# Tuning a nanobody against a four-helix bundle

The target is a four-helix bundle protein from a Deltaproteobacteria bacterium, and the sequence used here may be just one domain of it.

Target sequence: MGLRVMDEIVSLAVDISRVVCETRAHNGELASQLQRAWCQMATNTGEAQLRRGAKGNNRFDDALGEAKETYAALRYAAACQYADIDAELLRRVDGVAAVLYCLARRPQRG

Starting nanobody: QVQLVETGGGLVQPGGSLRLSCTASGFTGGPYYNTWYRQAPGKQRELVAVITNGFGGANYTDSVRGRFTISRDNTKNMVYLQMNSLKPEDTAVYYCNVDNDDSWGQGTQVTVSS

Folding the sequences together gives this model.
Amino acid sequence: MGLRVMDEIVSLAVDISRVVCETRAHNGELASQLQRAWCQMATNTGEAQLRRGAKGNNRFDDALGEAKETYAALRYAAACQYADIDAELLRRVDGVAAVLYCLARRPQRG
Amino acid sequence: QVQLVETGGGLVQPGGSLRLSCTASGFTGGPYYNTWYRQAPGKQRELVAVITNGFGGANYTDSVRGRFTISRDNTKNMVYLQMNSLKPEDTAVYYCNVDNDDSWGQGTQVTVSS
């Protein structure tokens, strides 16, 4: 599972940054939560790729948690019409979470 | 508790297609993550594809991207793997799994050979 998940995360960064900015105009607290979750998801993913075994899987699981928070915050912002968020953006973020789920479950040496 | 049944494998020539099916039972509520793995002789089980029950986000290992499609039928609680443009390297036993469960079915054999 090479670097494709990080490539997708990076390709989404512009859209996420725009949504954070648009959301901040309406709800600063939600915007800050979205930004934090997205950034922590990316950094946890990067760190997880450098670790072996259970430590790597745990870091991917942390990244998964942040991806789920990102997804929830995007749905909240979309429902409140704080930002222009289409189904494609939601689908891509959900897809990142799916990859992180699988990476967190990779086989471990005992 | 969780029971997984894989079907649809077989012998096929290179370039051919197969559609695998997975039924999962013995759990409360529907699973959110549905996965396909495969295991070739002498190798570790590897991820093939994953799909969510949310917006249907799907992803694939690089070696199958563009050739395989994972899908889910929520009304039948079925998960599918459509495999096109099959290669000898795809030969393996294919397994489905749900929501980080440690239970595994017997799998279904896919053999791609001339």

The nanobody began on a mostly helical surface, where the target's small A98 lies among K68, Y71, D94, Y101 and R105. Nanobody positions are numbered sequentially, not by an antibody scheme. All structures and binding changes here came from a prediction model, and none was measured. Each mutant was built from, and compared with, the best design up to that point: the working design.

## 1. V50F

The nanobody's V50, in CDR2, rested against the target's A98 and C102. With phenylalanine there, predicted affinity fell. The model could not place the mutant with confidence, perhaps because a ring was too bulky so close to the helix.

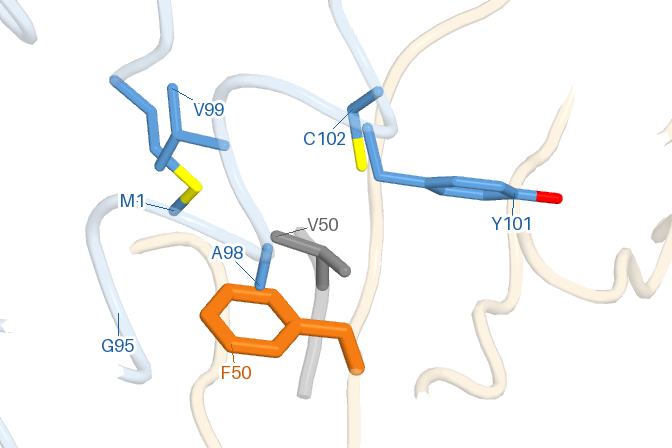
V50F near target A98, Y101 and C102, with the old side chain in gray, the new one in orange and target residues in blue. These views use one predicted model apiece and draw its polar contacts as dashes; the discussion ignores those that don't recur across predictions.

## 2. D99M

D99, in CDR3, only grazed the target's Y101. Changing it to methionine was predicted to impair binding. No reliable pose emerged, and so slight an original contact does not explain why.

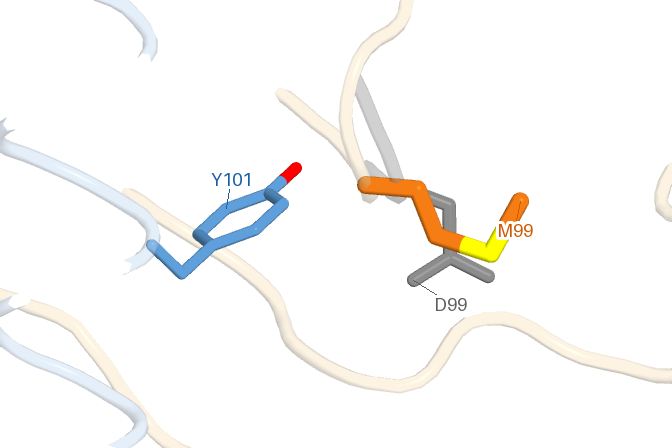
D99M laid onto the earlier pose, beside target Y101.

## 3. Y33L, T35K, D99K

In CDR1, Y33 lay against the target's K68, A98 and Y101, while T35 brushed Y101 and C102. D99 skimmed Y101. This mutant was less likely to bind, by the model, and its placement was uncertain. Losing a ring or adding positive charges near the target's K68 and R105 could each have contributed.

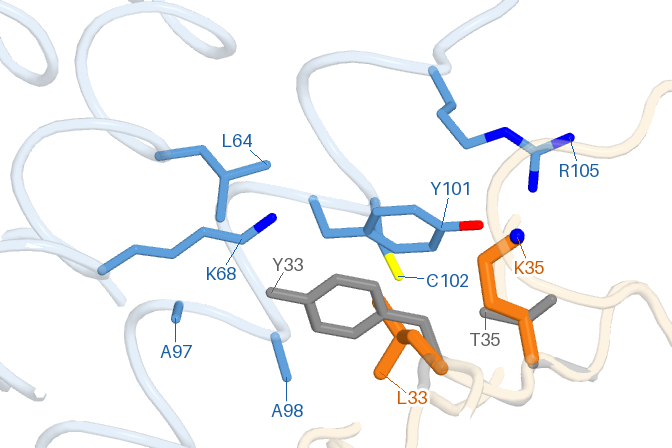
Y33L and T35K laid onto the earlier pose, with target K68, Y101 and R105.

## 4. V50S

Serine put a small polar group where V50 met the target's A98 and C102. The change was expected to reduce affinity, and it left no dependable pose. Together with V50F, this suggests that the spot suits a modestly sized hydrophobic side chain.

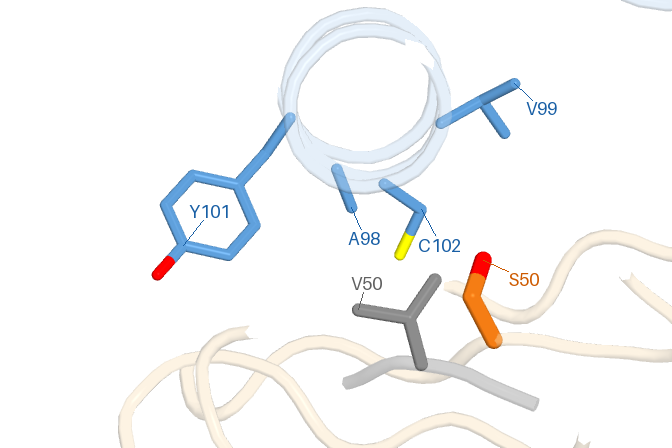
V50S facing target A98, V99, Y101 and C102.

## 5. Y33F, T52R, G54N

Y33 touched the target's K68, A98 and Y101. In CDR2, T52 hydrogen-bonded to D94 and leaned on A98, while G54 hardly reached D94. Predicted affinity fell, and the model settled on no clear arrangement. A long arginine may not have fitted threonine's place, though none of the changes was isolated.

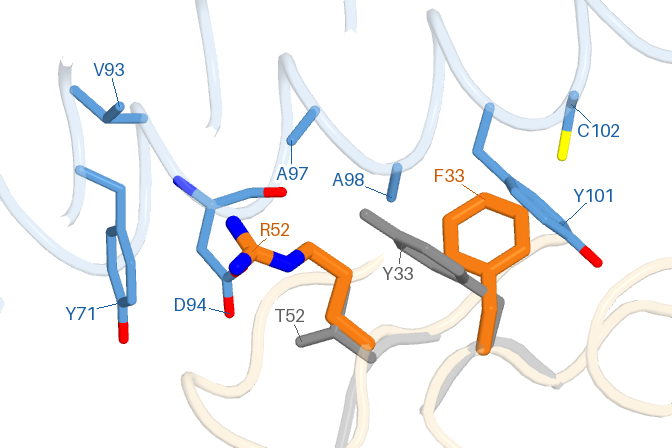
Y33F and T52R laid onto the earlier pose, near target D94, A98 and Y101.

## 6. N100D

N100, in CDR3, hydrogen-bonded through its backbone to the target's Y101 and lay against R105. Aspartate was predicted to improve binding, and this mutant became the working design.

D100 formed a salt bridge with R105 and hydrogen-bonded to Y101. The pose shifted, bringing the nanobody's L47 against Y101 and R105, and its V50 against Y101. Meanwhile Y33 left the target's A98, and V50 left C102. The likely benefit was a negative charge beside arginine, with little change in side-chain shape.

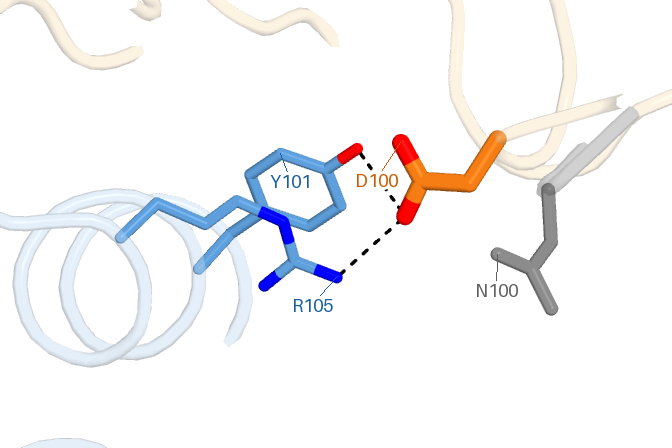
N100D with target Y101 and R105, the old binder laid onto the new pose.

## 7. G57N

G57, in CDR2, had only glancing contact with the target's D94, G95 and A98. With asparagine, predicted affinity rose sharply, and the change was kept.

N57 hydrogen-bonded to D94 and to the backbone of R91, and settled against G95. The nanobody's F55 also gained packing against D94. Because the target's G95 has no side chain, it probably left room for a short amide to reach the helix backbone.

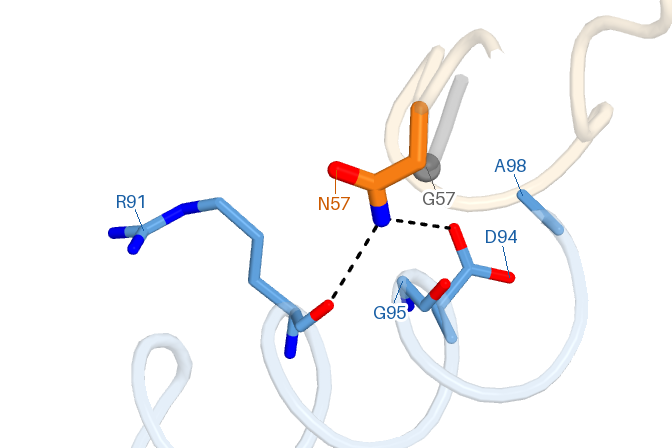
G57N among target R91, D94, G95 and A98.

## 8. A58I

The neighboring A58 scarcely met the target's A98. Isoleucine made the nanobody less likely to bind, by the model. Its contact was just as marginal, so the interface offers no explanation.

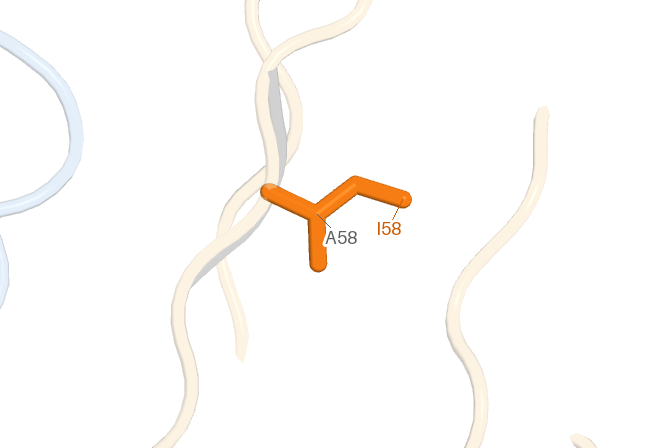
A58I, with no target residue close enough to be drawn.

## 9. Y33S, F55G, N57Q

Y33 touched the target's K68 and Y101, and F55 spread across Y71, A87, L90, R91 and D94. N57 held its hydrogen bonds to R91 and D94. The combination was expected to reduce affinity greatly and gave no trustworthy pose. Removing two rings while lengthening the amide probably disturbed several supports at once.

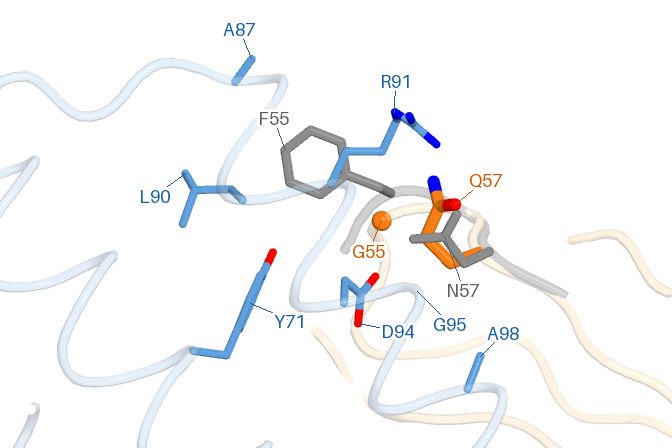
N57Q and F55G near target Y71, L90, R91 and D94.

## 10. V50A, N57D, D100N

V50 sat against the target's A98 and Y101, N57 bonded to R91 and D94, and D100 paired with R105 and Y101. Predicted affinity fell steeply, with no convincing placement. Plausible causes include thinner packing, a lost salt bridge and a negative charge facing the target's D94.

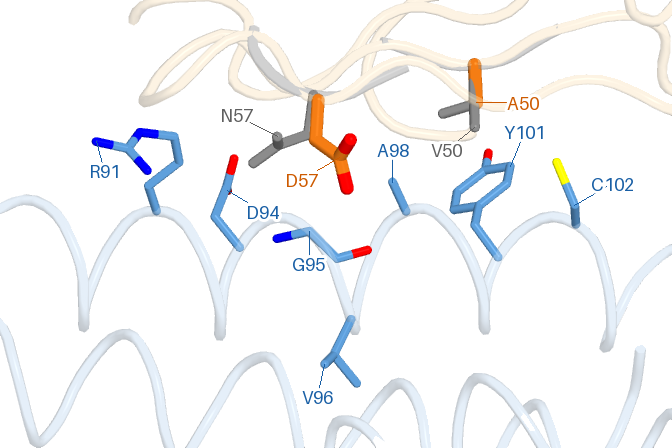
N57D and V50A laid onto the earlier pose, near target R91, D94, A98 and Y101.

## 11. Y32F, Y33F, G54N

By now Y32, in CDR1, had no steady contact. Y33 touched the target's K68 and Y101, and G54 grazed Y71 and D94. This mutant was more likely to bind, by the model, and all three changes entered the working design.

F32 packed against K68, Y71 and A97, while F33 added L64 and A97 to the tyrosine's contacts. N54 hydrogen-bonded to Y71. The nanobody's framework Y37 gained a hydrogen bond to Y101, though F55 lost its backbone bond to D94.

Shedding the hydroxyls may have let the rings settle onto nonpolar surface, but the credit cannot be divided. Y33F and G54N also appeared in mutant 5, which casts suspicion on T52R there, although the backgrounds differed.

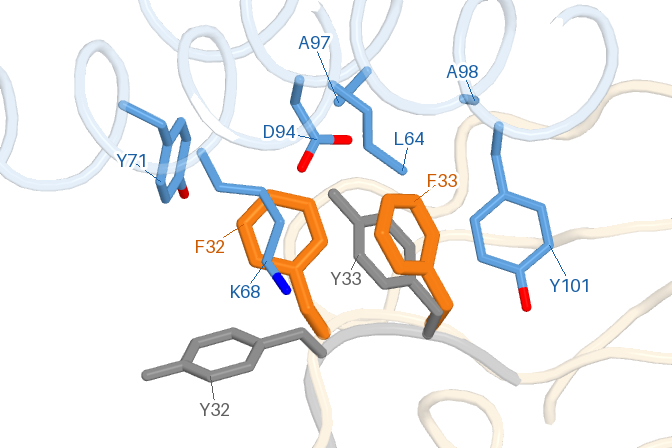
Y33F and Y32F with target L64, K68, Y71, A97 and Y101.

## 12. F33S

F33 covered the target's L64, K68, A97 and Y101. Shrinking it to serine was predicted to impair binding. S33 barely reached Y101, and the nanobody's Y37 lost its hydrogen bond to that residue. This patch apparently needed a large side chain to fill it.

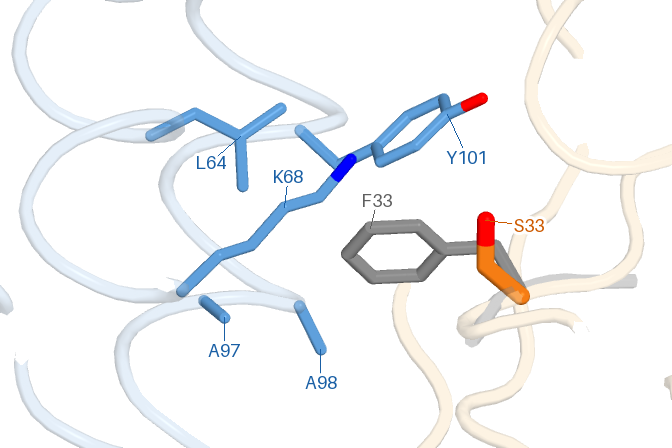
F33S facing target L64, K68, A97 and Y101.

## 13. N54K, F55H, D100Q

N54 bonded to the target's Y71, F55 lay across Y71, L90, R91 and D94, and D100 held Y101 and R105. Predicted affinity dropped sharply.

The nanobody took a different pose. K54 formed a salt bridge with the target's D62, H55 hydrogen-bonded to E66 and E69, and Q100 touched Y71. These new contacts apparently could not replace the original set.

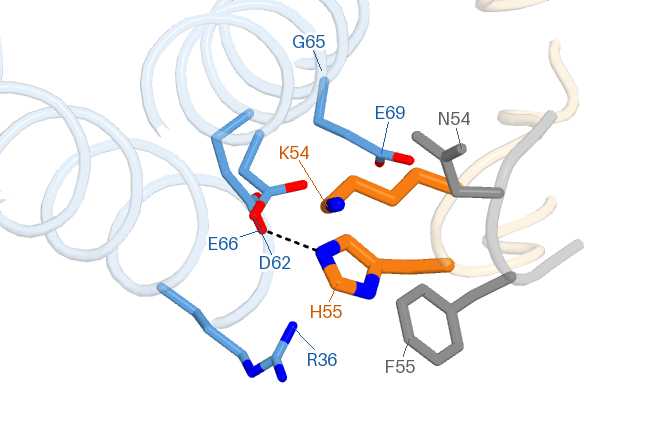
F55H and N54K near target D62, E66 and E69, the old binder laid onto the new pose.

## 14. N59W

N59, in CDR2, rested on the target's A98, V99 and C102. Tryptophan was expected to reduce affinity substantially. W59 reached M1 and kept V99 and C102, but F33 traded the target's K68 for A98, and L47 lost R105. The large ring may have nudged the rest of the interface out of place.

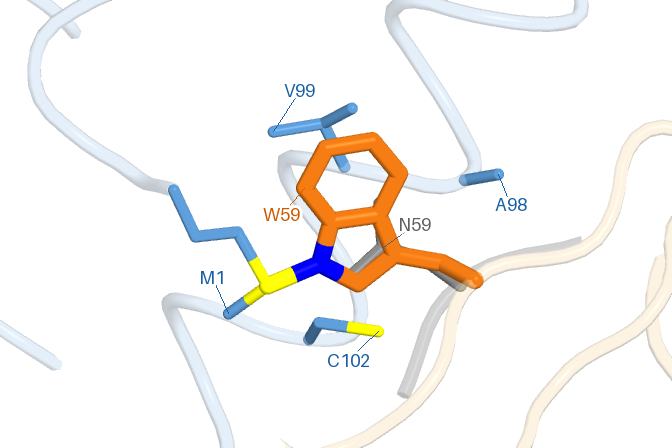
N59W beside target M1, A98, V99 and C102.

## 15. N57Q

N57 hydrogen-bonded to the target's D94 and the R91 backbone. With glutamine, one carbon longer, predicted affinity fell. Q57 packed on R91, D94 and G95 but made neither bond, although F55 regained its backbone bond to D94. The amide's exact reach seemed to matter.

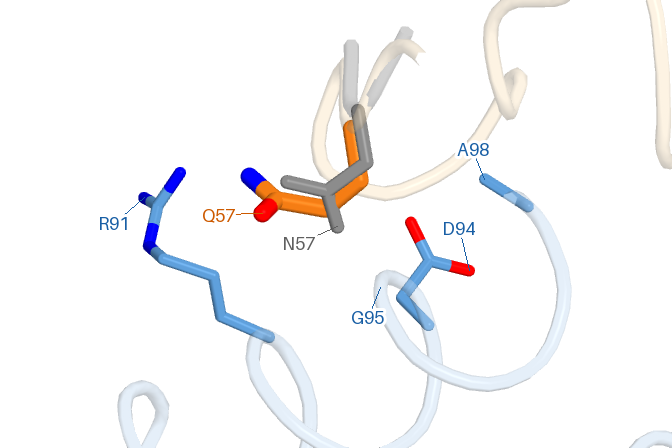
N57Q with target R91, D94, G95 and A98.

## 16. N54S

N54 touched and hydrogen-bonded to the target's Y71. Serine left predicted affinity about the same, and the working design kept asparagine. S54 gave up the packing but preserved the bond, suggesting that either small polar group could serve.

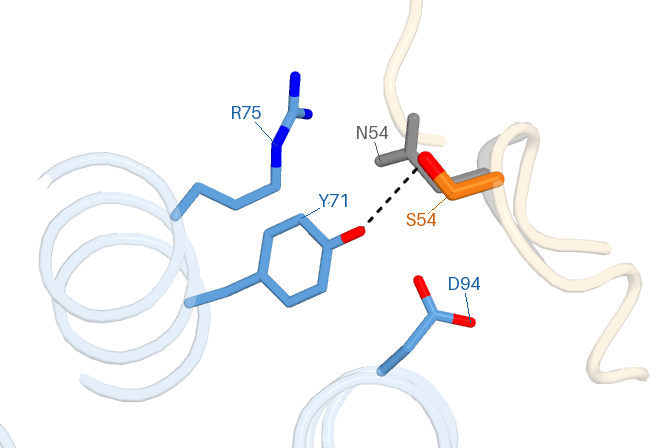
N54S near target Y71, R75 and D94.

## 17. F55W

F55 packed against the target's Y71, L90, R91 and D94. Tryptophan was about as likely to bind, by the model, and was not adopted. W55 added contact with A87 and hydrogen-bonded to Y71, while N54 lost its own bond to Y71. The gains and the loss may have canceled.

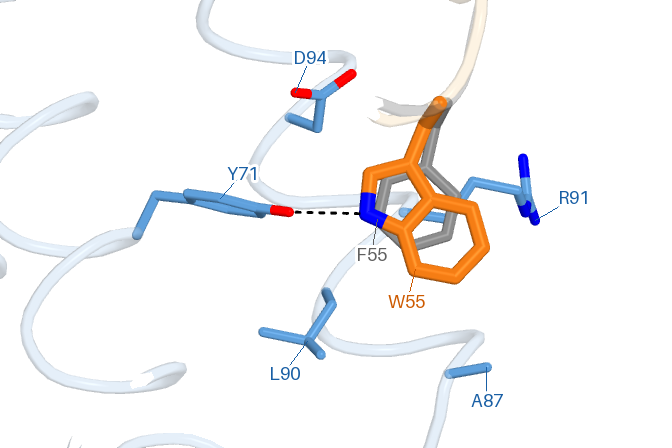
F55W against target Y71, A87, L90, R91 and D94.

## 18. F32I, F33Y, N57G

F32 and F33 together covered the target's L64, K68, Y71, A97 and Y101, while N57 bonded to R91 and D94. This set was predicted to impair binding severely.

I32 found no steady contact, Y33 missed A97, and G57 made neither hydrogen bond. The nanobody's Y37 also lost its bond to Y101. Given mutant 7, the return to glycine probably explains part of the decline.

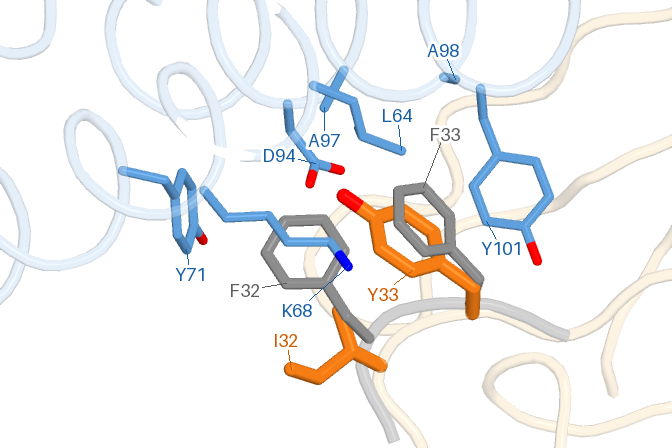
F33Y and F32I near target L64, K68, Y71, A97 and Y101.

## 19. N57Y

Here tyrosine replaced N57, the hydrogen-bonding partner of the target's R91 and D94. Predicted affinity fell a long way. Y57 lay against R91, D94 and G95 without either bond. F55 recovered its backbone bond to D94, but N54 lost its bond to Y71. As with glutamine, packing seemed a poor substitute for asparagine's polar fit.

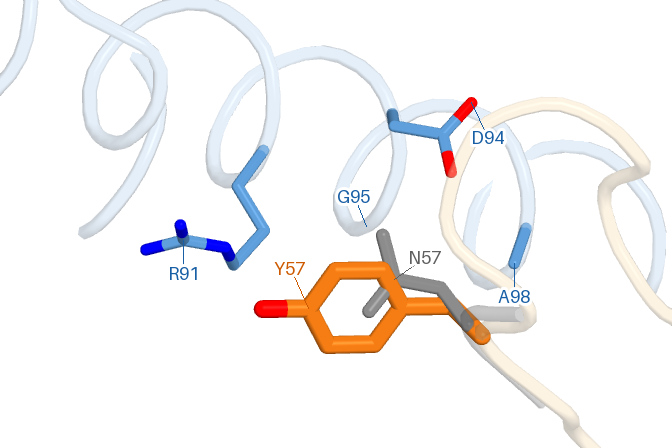
N57Y beside target R91, D94, G95 and A98.

## What this target wants

The best design was mutant 11, carrying Y32F, Y33F, G54N, G57N and N100D. Its interface was modelled with confidence, and its predicted affinity was far above that of the starting nanobody.

Final nanobody: QVQLVETGGGLVQPGGSLRLSCTASGFTGGPFFNTWYRQAPGKQRELVAVITNNFGNANYTDSVRGRFTISRDNTKNMVYLQMNSLKPEDTAVYYCNVDDDDSWGQGTQVTVSS

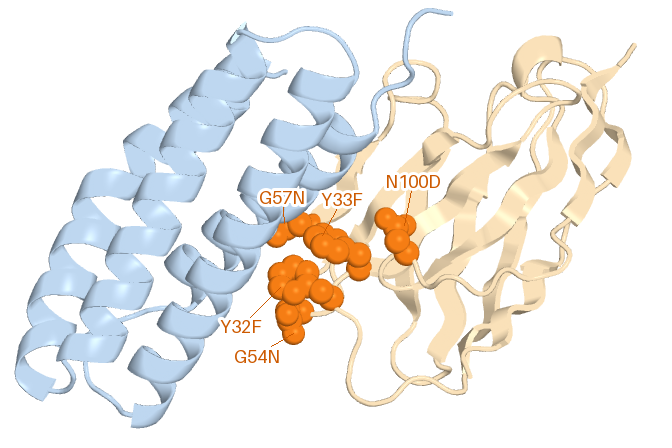
The final complex, with the target pale blue, the nanobody pale orange and the changed side chains as orange spheres.

The predictions favor two well-fitted polar anchors on the nanobody. Asparagine at 57 reaches the target's D94 and R91 backbone, where glycine, glutamine and tyrosine all fared worse. Aspartate at 100 pairs with R105 and bonds to Y101.

They also favor rings around those anchors: phenylalanines at 32 and 33 over the target's L64, K68, Y71, A97 and Y101, and phenylalanine or tryptophan at 55 over Y71, L90 and R91. Position 54 accepts asparagine or serine as a partner for Y71.

Near the target's A98, the model prefers the compact residues already present: V50, N59 and, on weaker evidence, T52. It disfavors bulk at 50 or 59, serine at 33 or 50, and the changes A58I and D99M, even though those last two positions hardly touched the target.